The target was a pyridoxamine 5'-phosphate oxidase family protein from Streptosporangiales, possibly a single domain of it. Its site lay mostly on β-strands, with a loop and a short stretch of helix alongside, and the binder was a helical miniprotein of 84 residues.

Target sequence: MKRDECGLQVLDRIECLALMRSVPVGRIVFTERALPAVQPVGFALDDDGGGHCVVIQATPESRLAAATRDSIVAFQTDAFDAADGTGWSVTVIGWARAVHDQTIRISCRRVTGYRHVRQEVTFGEKARTLVPIDPSD

Starting binder: SSPSDIQFTKIFMVQQKIKAYKAMILYIKEHLEKHGGQKLAGLSAEELKAKIKKYKKIHKKLKKLKERAKKELKKLEAEEEAAQ

A model of the two together, with the target as the first chain:
Amino acid sequence: MKRDECGLQVLDRIECLALMRSVPVGRIVFTERALPAVQPVGFALDDDGGGHCVVIQATPESRLAAATRDSIVAFQTDAFDAADGTGWSVTVIGWARAVHDQTIRISCRRVTGYRHVRQEVTFGEKARTLVPIDPSD
Amino acid sequence: SSPSDIQFTKIFMVQQKIKAYKAMILYIKEHLEKHGGQKLAGLSAEELKAKIKKYKKIHKKLKKLKERAKKELKKLEAEEEAAQ
Repeated sequence: MKRDECGLQVLDRIECLALMRSVPVGRIVFTERALPAVQPVGFALDDDGGGHCVVIQATPESRLAAATRDSIVAFQTDAFDAADGTGWSVTVIGWARAVHDQTIRISCRRVTGYRHVRQEVTFGEKARTLVPIDPSD
Repeated sequence: SSPSDIQFTKIFMVQQKIKAYKAMILYIKEHLEKHGGQKLAGLSAEELKAKIKKYKKIHKKLKKLKERAKKELKKLEAEEEAAQ
């Protein structure tokens, strides 16, 4: 089981793509006016010959299409349990193309994903449980 | 990393350069429009003229750098397509 420098479980490409199909929304990350920009979007995953593309509805004239056209961008989606913070995240890096079918297509050229397993949040050197404080102590 | 990942990274780096030059060009253009016809507090007419001349020189240089980067991008994109 691979883990990164933060202790997160690394997902392979097949797992990442399967998880992306389980949710309808994500965010596109791009450069606009020399600064990072993040736009939440609805998306679908298209199985184009095993290469896969993230598909976002947008007209060619939209601000999003203009800012991302023919550019390398990131796209990210996730699902987390609000109570314990477990879940997963998947990031795609690839070319964004605006096409005649009123979509922006992001190639899934580089796909990375992590499973966030049960871990307690720490402040400084001590671990603390993020649960309601018992008034009786 | 593979040779194609190096090329992909180079393309991204050049795209970022172009976006940065575009943003700096716009900033300088907007600055010149705001101050080209106005007296700034604390500046003499000679100091203002020198500042405007400096910004115009920077603006011209940035346009040249942007066009050079666009040519580099086209070359890198063509090389990536040929490697397909």

On the target, Ile72, Ile93 and Trp95 formed a hydrophobic patch, bordered by Arg109 and Arg110 on one side and by Asp70 and Ser71 on another. Thr31, Arg33 and Ala67 extended the site, across which the binder laid its first helix. Each round altered the best design so far, the incumbent, and was judged against it. All structures and binding outcomes were computational estimates, and none was measured.

The first round tried T9D+Q16E. The binder's Thr9 had no steady contact, while its Gln16 lay against the target's Thr31 and hydrogen-bonded to it. The variant was expected to bind about as tightly as the starting design, which remained the incumbent. Asp9 formed a salt bridge with the target's Arg110 and Glu16 kept the Thr31 contacts, but the binder's Lys19 lost its hydrogen bonds to the backbone of Thr31 and Ala67. Gain and loss may have cancelled.

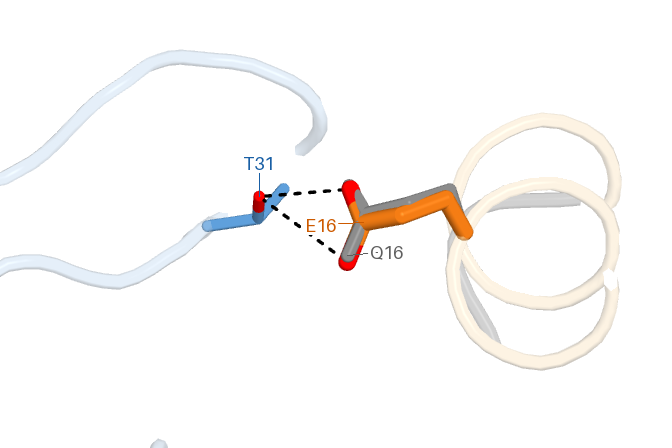
Q16E beside the target's Thr31, with the old side chain in gray, the new one in orange and the target in blue. Throughout, dashed lines are the polar contacts of just the one model drawn; the description keeps to bonds found in a majority of the models.

Next came F8I+A20E. The binder's Phe8 rested on the target's Ile72, Ile93, Trp95 and Arg109, whereas Ala20 only grazed its Ala34. The computed outcome was strongly negative for binding. The variant could not be placed on the target with confidence. A short, branched isoleucine probably could not cover the patch as the ring had, although the new charge at position 20 may also have contributed.

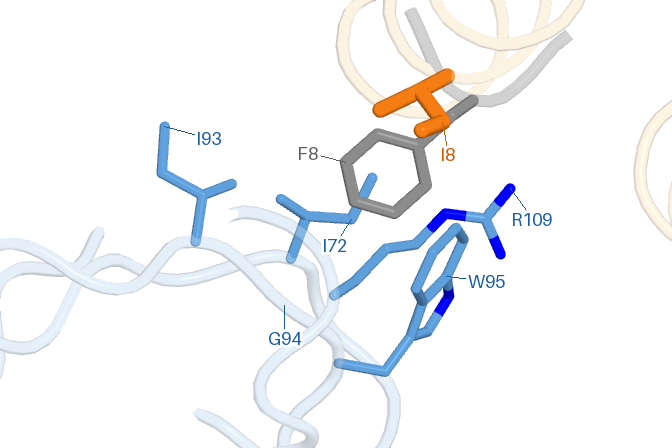
F8I among the target's Ile72, Ile93, Gly94, Trp95 and Arg109.

F8L+Q15L replaced the same ring along with the binder's Gln15, which touched the target's Ser71 and hydrogen-bonded to the backbone of Asp70 and Ile72. The pair was predicted to be highly detrimental. No reliable binding mode emerged. Leucine lacks both the flat face of phenylalanine and the hydrogen-bonding amide of glutamine, so either change could have been responsible.

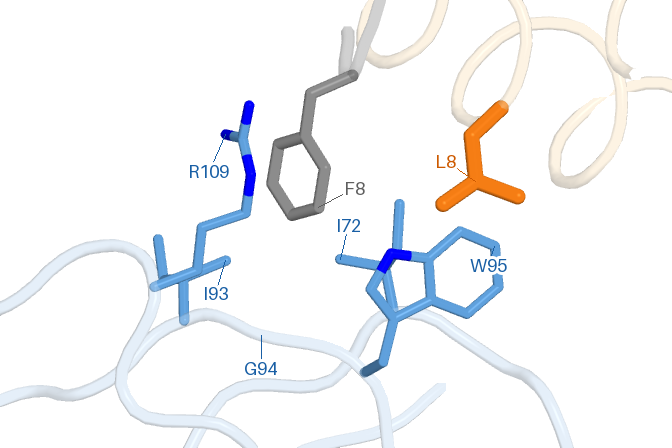
F8L, laid onto the incumbent's pose, by the target's Ile72, Ile93, Trp95 and Arg109.

The fourth round combined T9D+I11V, changing the uncontacted Thr9 and the binder's Ile11, which sat on the target's Ile72 and Trp95. According to the model, this probably enhanced recognition, and the variant became the incumbent. Val11 kept both contacts and Asp9 paired with the target's Arg110, which the binder's Asp5 and Phe8 now also reached. Phe8 lost touch with Trp95, and Gln15 traded its bond to Asp70 for packing on Ile72. Charge pairing and a smaller side chain may together have seated the helix better, but neither change was tested alone.

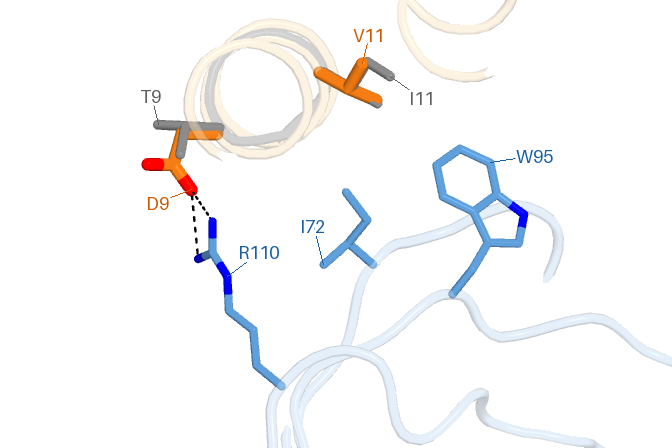
I11V and T9D with the target's Ile72, Trp95 and Arg110.

A69M followed, at a position in the binder's second helix with no steady target contact. The predicted outcome was a gain of affinity, and the change was carried forward. Met69 made no lasting contact either, so the interface did not explain the result. The longer side chain might have improved packing within the binder.

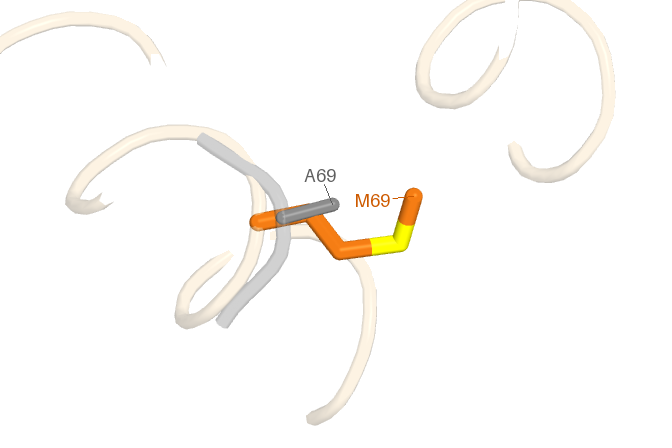
A69M, with no target residue near enough to be drawn.

The sixth round made the single change F8N, where the binder's ring now lay on the target's Ile72, Ile93, Arg109 and Arg110. Modelled binding decreased sharply. The variant had no dependable position on the target. With no second change involved, the loss could be assigned to position 8, where a small polar amide presumably made a poor partner for two isoleucines and the aliphatic stems of two arginines.

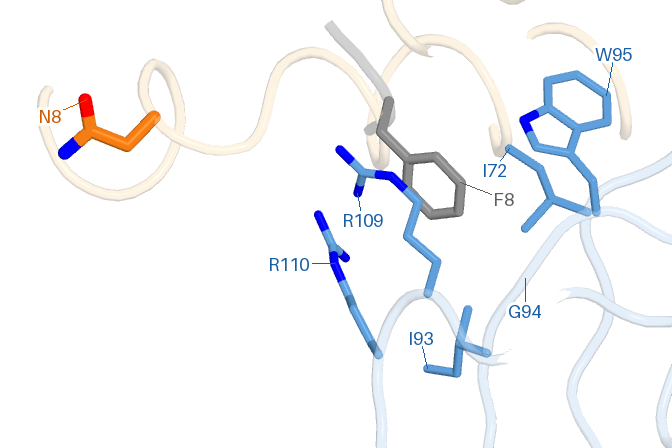
F8N, laid onto the incumbent's pose, near the target's Ile72, Ile93, Arg109 and Arg110.

F8Y+K70Y added a hydroxyl to that ring and replaced Lys70 of the binder's second helix, which formed a salt bridge with the target's Asp70 and lay along Trp95. The variant was expected to bind far more weakly than the incumbent. The model could not settle on a complex. The hydroxyl may have been hard to accommodate in the patch, but tyrosine at position 70 also gave up a complementary charge, and the two effects could not be separated.

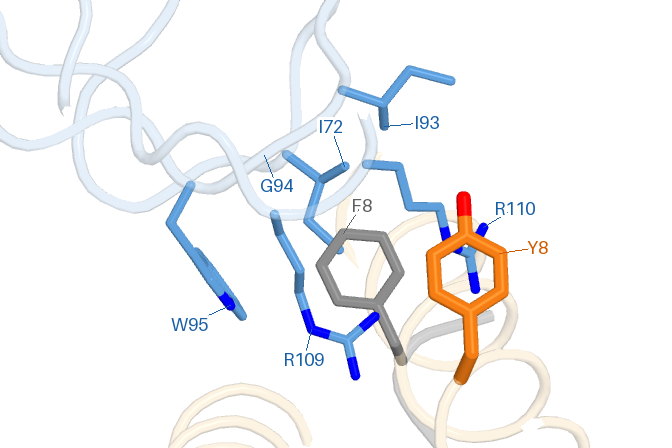
F8Y, laid onto the incumbent's pose, amid the target's Ile72, Ile93, Trp95, Arg109 and Arg110.

In D5T+F8H, the binder's Phe8 was changed together with Asp5, which paired with the target's Arg109 and had a backbone hydrogen bond with Arg110. The computed effect on binding was strongly unfavorable. Again, no trustworthy arrangement was found. Histidine is flat but smaller and more polar than phenylalanine, and threonine cannot offset an arginine's charge, so both hydrophobic cover and ion pairing may have suffered.

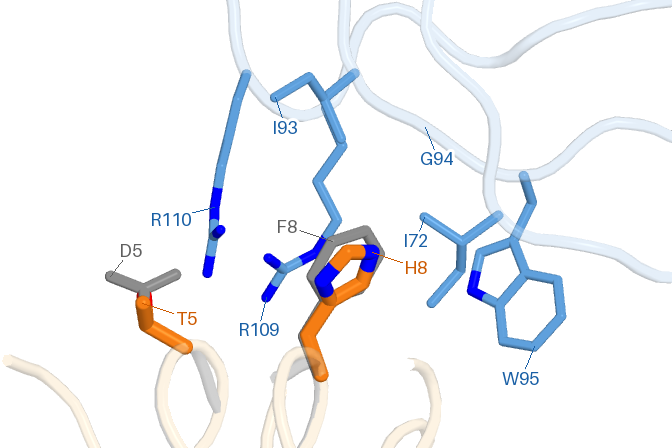
F8H and D5T, laid onto the incumbent's pose, by the target's Ile72, Ile93, Arg109 and Arg110.

The ninth round tested F12L, at a binder residue whose only partner was the target's Ile72. The model judged it severely detrimental to binding. Leu12 still touched Ile72, but the binder's Lys66, in the second helix, lost its salt bridge with the target's Asp70. A broad ring may have been needed to hold the binder at the proper angle, even though a smaller side chain could reach the same neighbor.

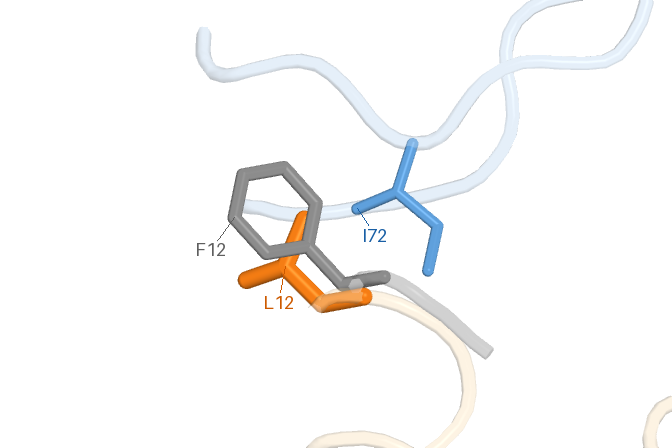
F12L against the target's Ile72.

F8M+L26F paired another replacement of the binder's Phe8 with one at Leu26, which just brushed the target's Arg33. By the model's estimate, recognition was probably much impaired. Met8 touched the target's Ile72, Gly94 and Arg109 but not Ile93 or Arg110, and Phe26 leaned on Arg33. The binder also lost the hydrogen bond from Ser4 to Arg109 and the salt bridge from Glu30 to Arg33. A flexible chain may have filled the patch poorly, or the new ring may have disturbed Arg33.

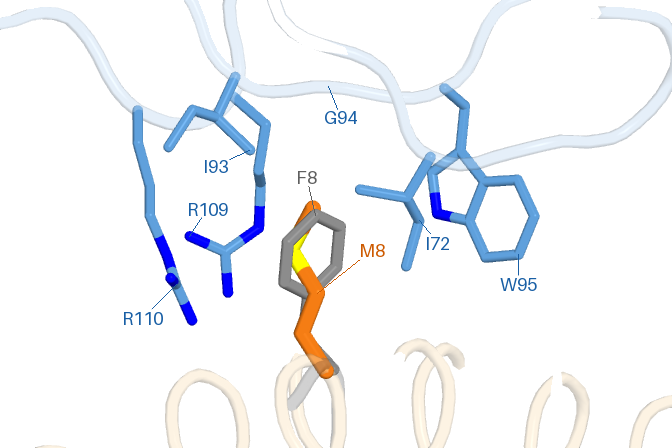
F8M among the target's Ile72, Ile93, Gly94, Trp95, Arg109 and Arg110.

The eleventh round introduced K10L+Q38G, in the binder's first helix and a loop respectively, where neither original residue had a steady target contact. Affinity was predicted to rise, and this variant became the incumbent. The new residues also stayed clear of the target, leaving the gain unexplained by contacts. Leucine suits helices and glycine eases turns, so either might have steadied the binder's fold.

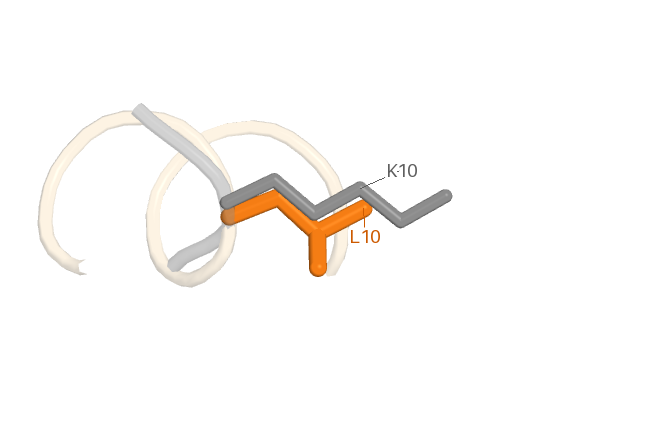
K10L, with no target residue within drawing distance.

Q16S+Y27T shortened the binder's Gln16, hydrogen-bonded to the target's Thr31, and its Tyr27, which had only marginal contact with Arg33. Computed binding decreased. Thr27 gained a hydrogen bond to Arg33, but Ser16 made no steady contact. Serine was probably too short to reach Thr31, though removing the large ring at position 27 could also have carried a cost.

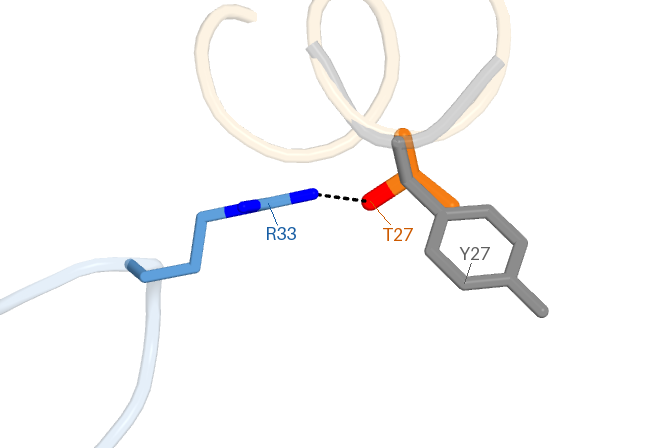
Y27T beside the target's Arg33.

A23P+K66R came next. The binder's Ala23 lay against the target's Arg33, while its Lys66 rested on Trp95 and held Asp70 by a salt bridge and a backbone hydrogen bond. The variant was expected to bind more weakly than the incumbent. Both new residues retained those contacts, yet the binder's Glu30 lost its salt bridge to Arg33. Proline within a helix tends to bend it and was the likelier cause, although the pair did not establish this.

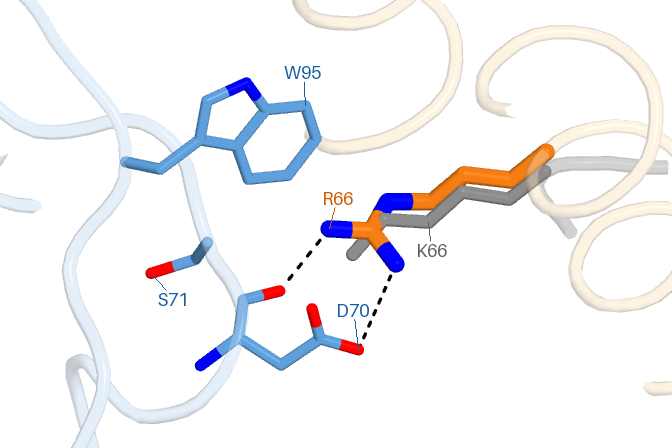
K66R with the target's Asp70, Ser71 and Trp95.

The fourteenth round made V11L, where the binder's valine touched the target's Ile72 and Trp95. The computed outcome was essentially flat for binding, and valine was retained. Leu11 touched only Trp95, while the binder's Phe8 picked up a contact with Gly94. The position appeared to accept aliphatic side chains of different shapes through small adjustments in packing.

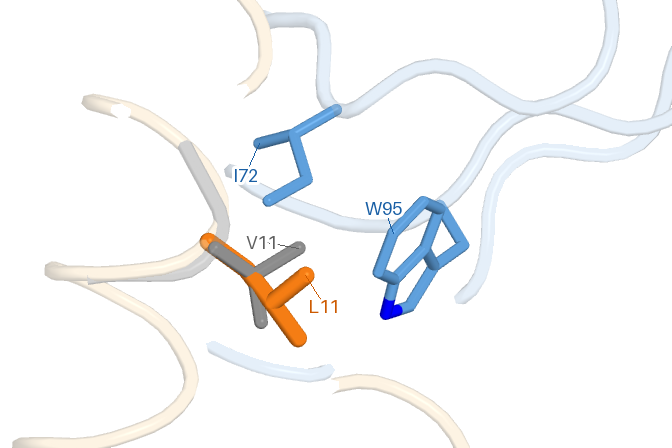
V11L by the target's Ile72 and Trp95.

Q16A+L73M removed the binder amide that bonded to the target's Thr31 and altered Leu73 of the second helix, which lightly touched Trp95 and Arg109. The predicted effect was highly detrimental. Neither new residue had a steady target contact. As with serine, a short residue at position 16 accompanied a loss, suggesting that the bond to Thr31 mattered. The larger drop here could also have reflected disturbed packing around position 73.

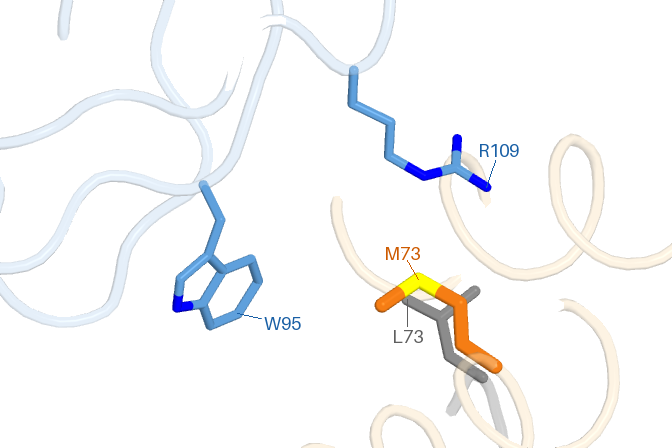
L73M near the target's Trp95 and Arg109.

F12Y returned to the binder's ring at position 12, which lay on the target's Ile72. In the model, it probably left recognition intact, and the incumbent stayed. Tyr12 kept the same contact. Set beside the result for leucine, this suggested that the position needed an aromatic ring and had room for a hydroxyl.

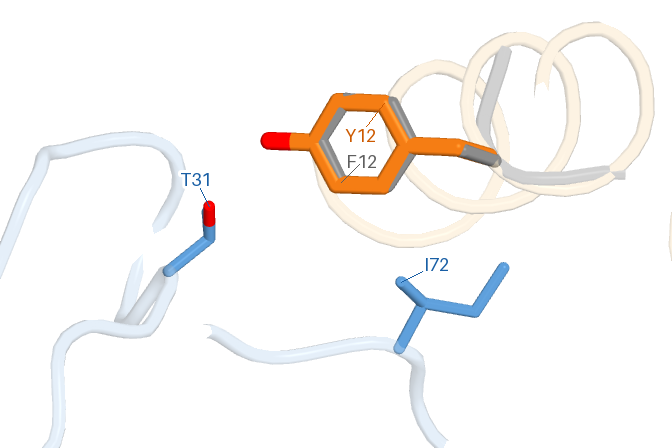
F12Y with the target's Thr31 and Ile72.

The seventeenth round tested E30Y, replacing the binder glutamate that formed a salt bridge with the target's Arg33. A large loss of affinity was predicted. Tyr30 found no steady partner on the target. As the only change, it pointed to the ion pair as a likely anchor for this end of the helix, for which a neutral ring was no substitute.

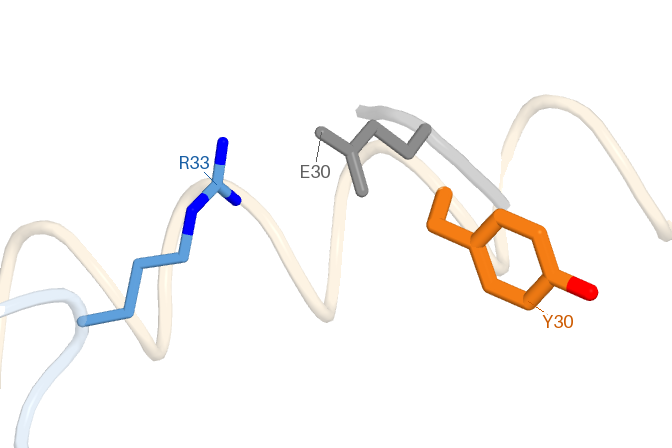
E30Y near the target's Arg33.

The best design overall was that of the eleventh round, carrying T9D+K10L+I11V+Q38G+A69M. It was predicted to bind far better than the starting design, with a confidently modelled interface in which Phe8 again reached the target's Trp95.

Final binder: SSPSDIQFDLVFMVQQKIKAYKAMILYIKEHLEKHGGGKLAGLSAEELKAKIKKYKKIHKKLKKLKERMKKELKKLEAEEEAAQ

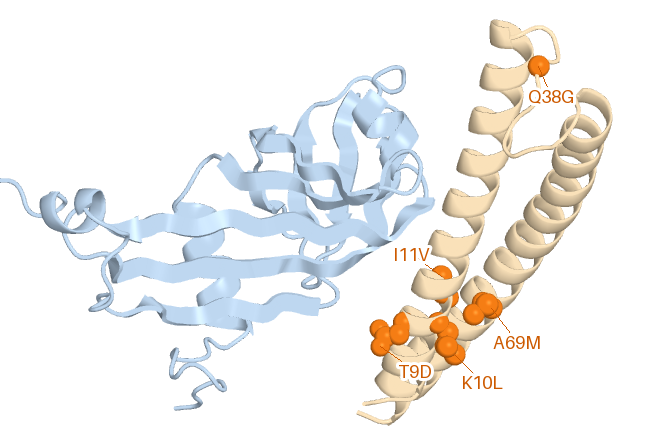
The final complex, with the target in pale blue, the binder in pale orange and the side chains that differ from the start as orange spheres.

The predictions favored a binder that covered the target's hydrophobic patch and matched the charges around it. Phenylalanine at binder position 8 spanned Ile72, Ile93, Trp95 and the stems of Arg109 and Arg110, and every variant lacking it fared far worse, though only asparagine was tried alone. Position 12 favored phenylalanine or tyrosine over Ile72, while position 11 accepted valine or leucine.

Around this center, the favored design placed acidic residues opposite the target's arginines, with Asp5 and Glu77 at Arg109, Asp9 at Arg110 and Glu30 at Arg33, the last being the only pairing tested by itself. The binder's Lys66 and Lys70 met the target's Asp70 and lay along Trp95, while Gln15, Gln16 and Lys19 supplied hydrogen bonds to the backbone and to Thr31. The predictions argued against replacing Phe8, giving up the ring at position 12 or losing the charge at position 30, and more tentatively against short residues at position 16 or proline within the first helix. They also favored some changes away from the interface, for reasons the contacts did not reveal.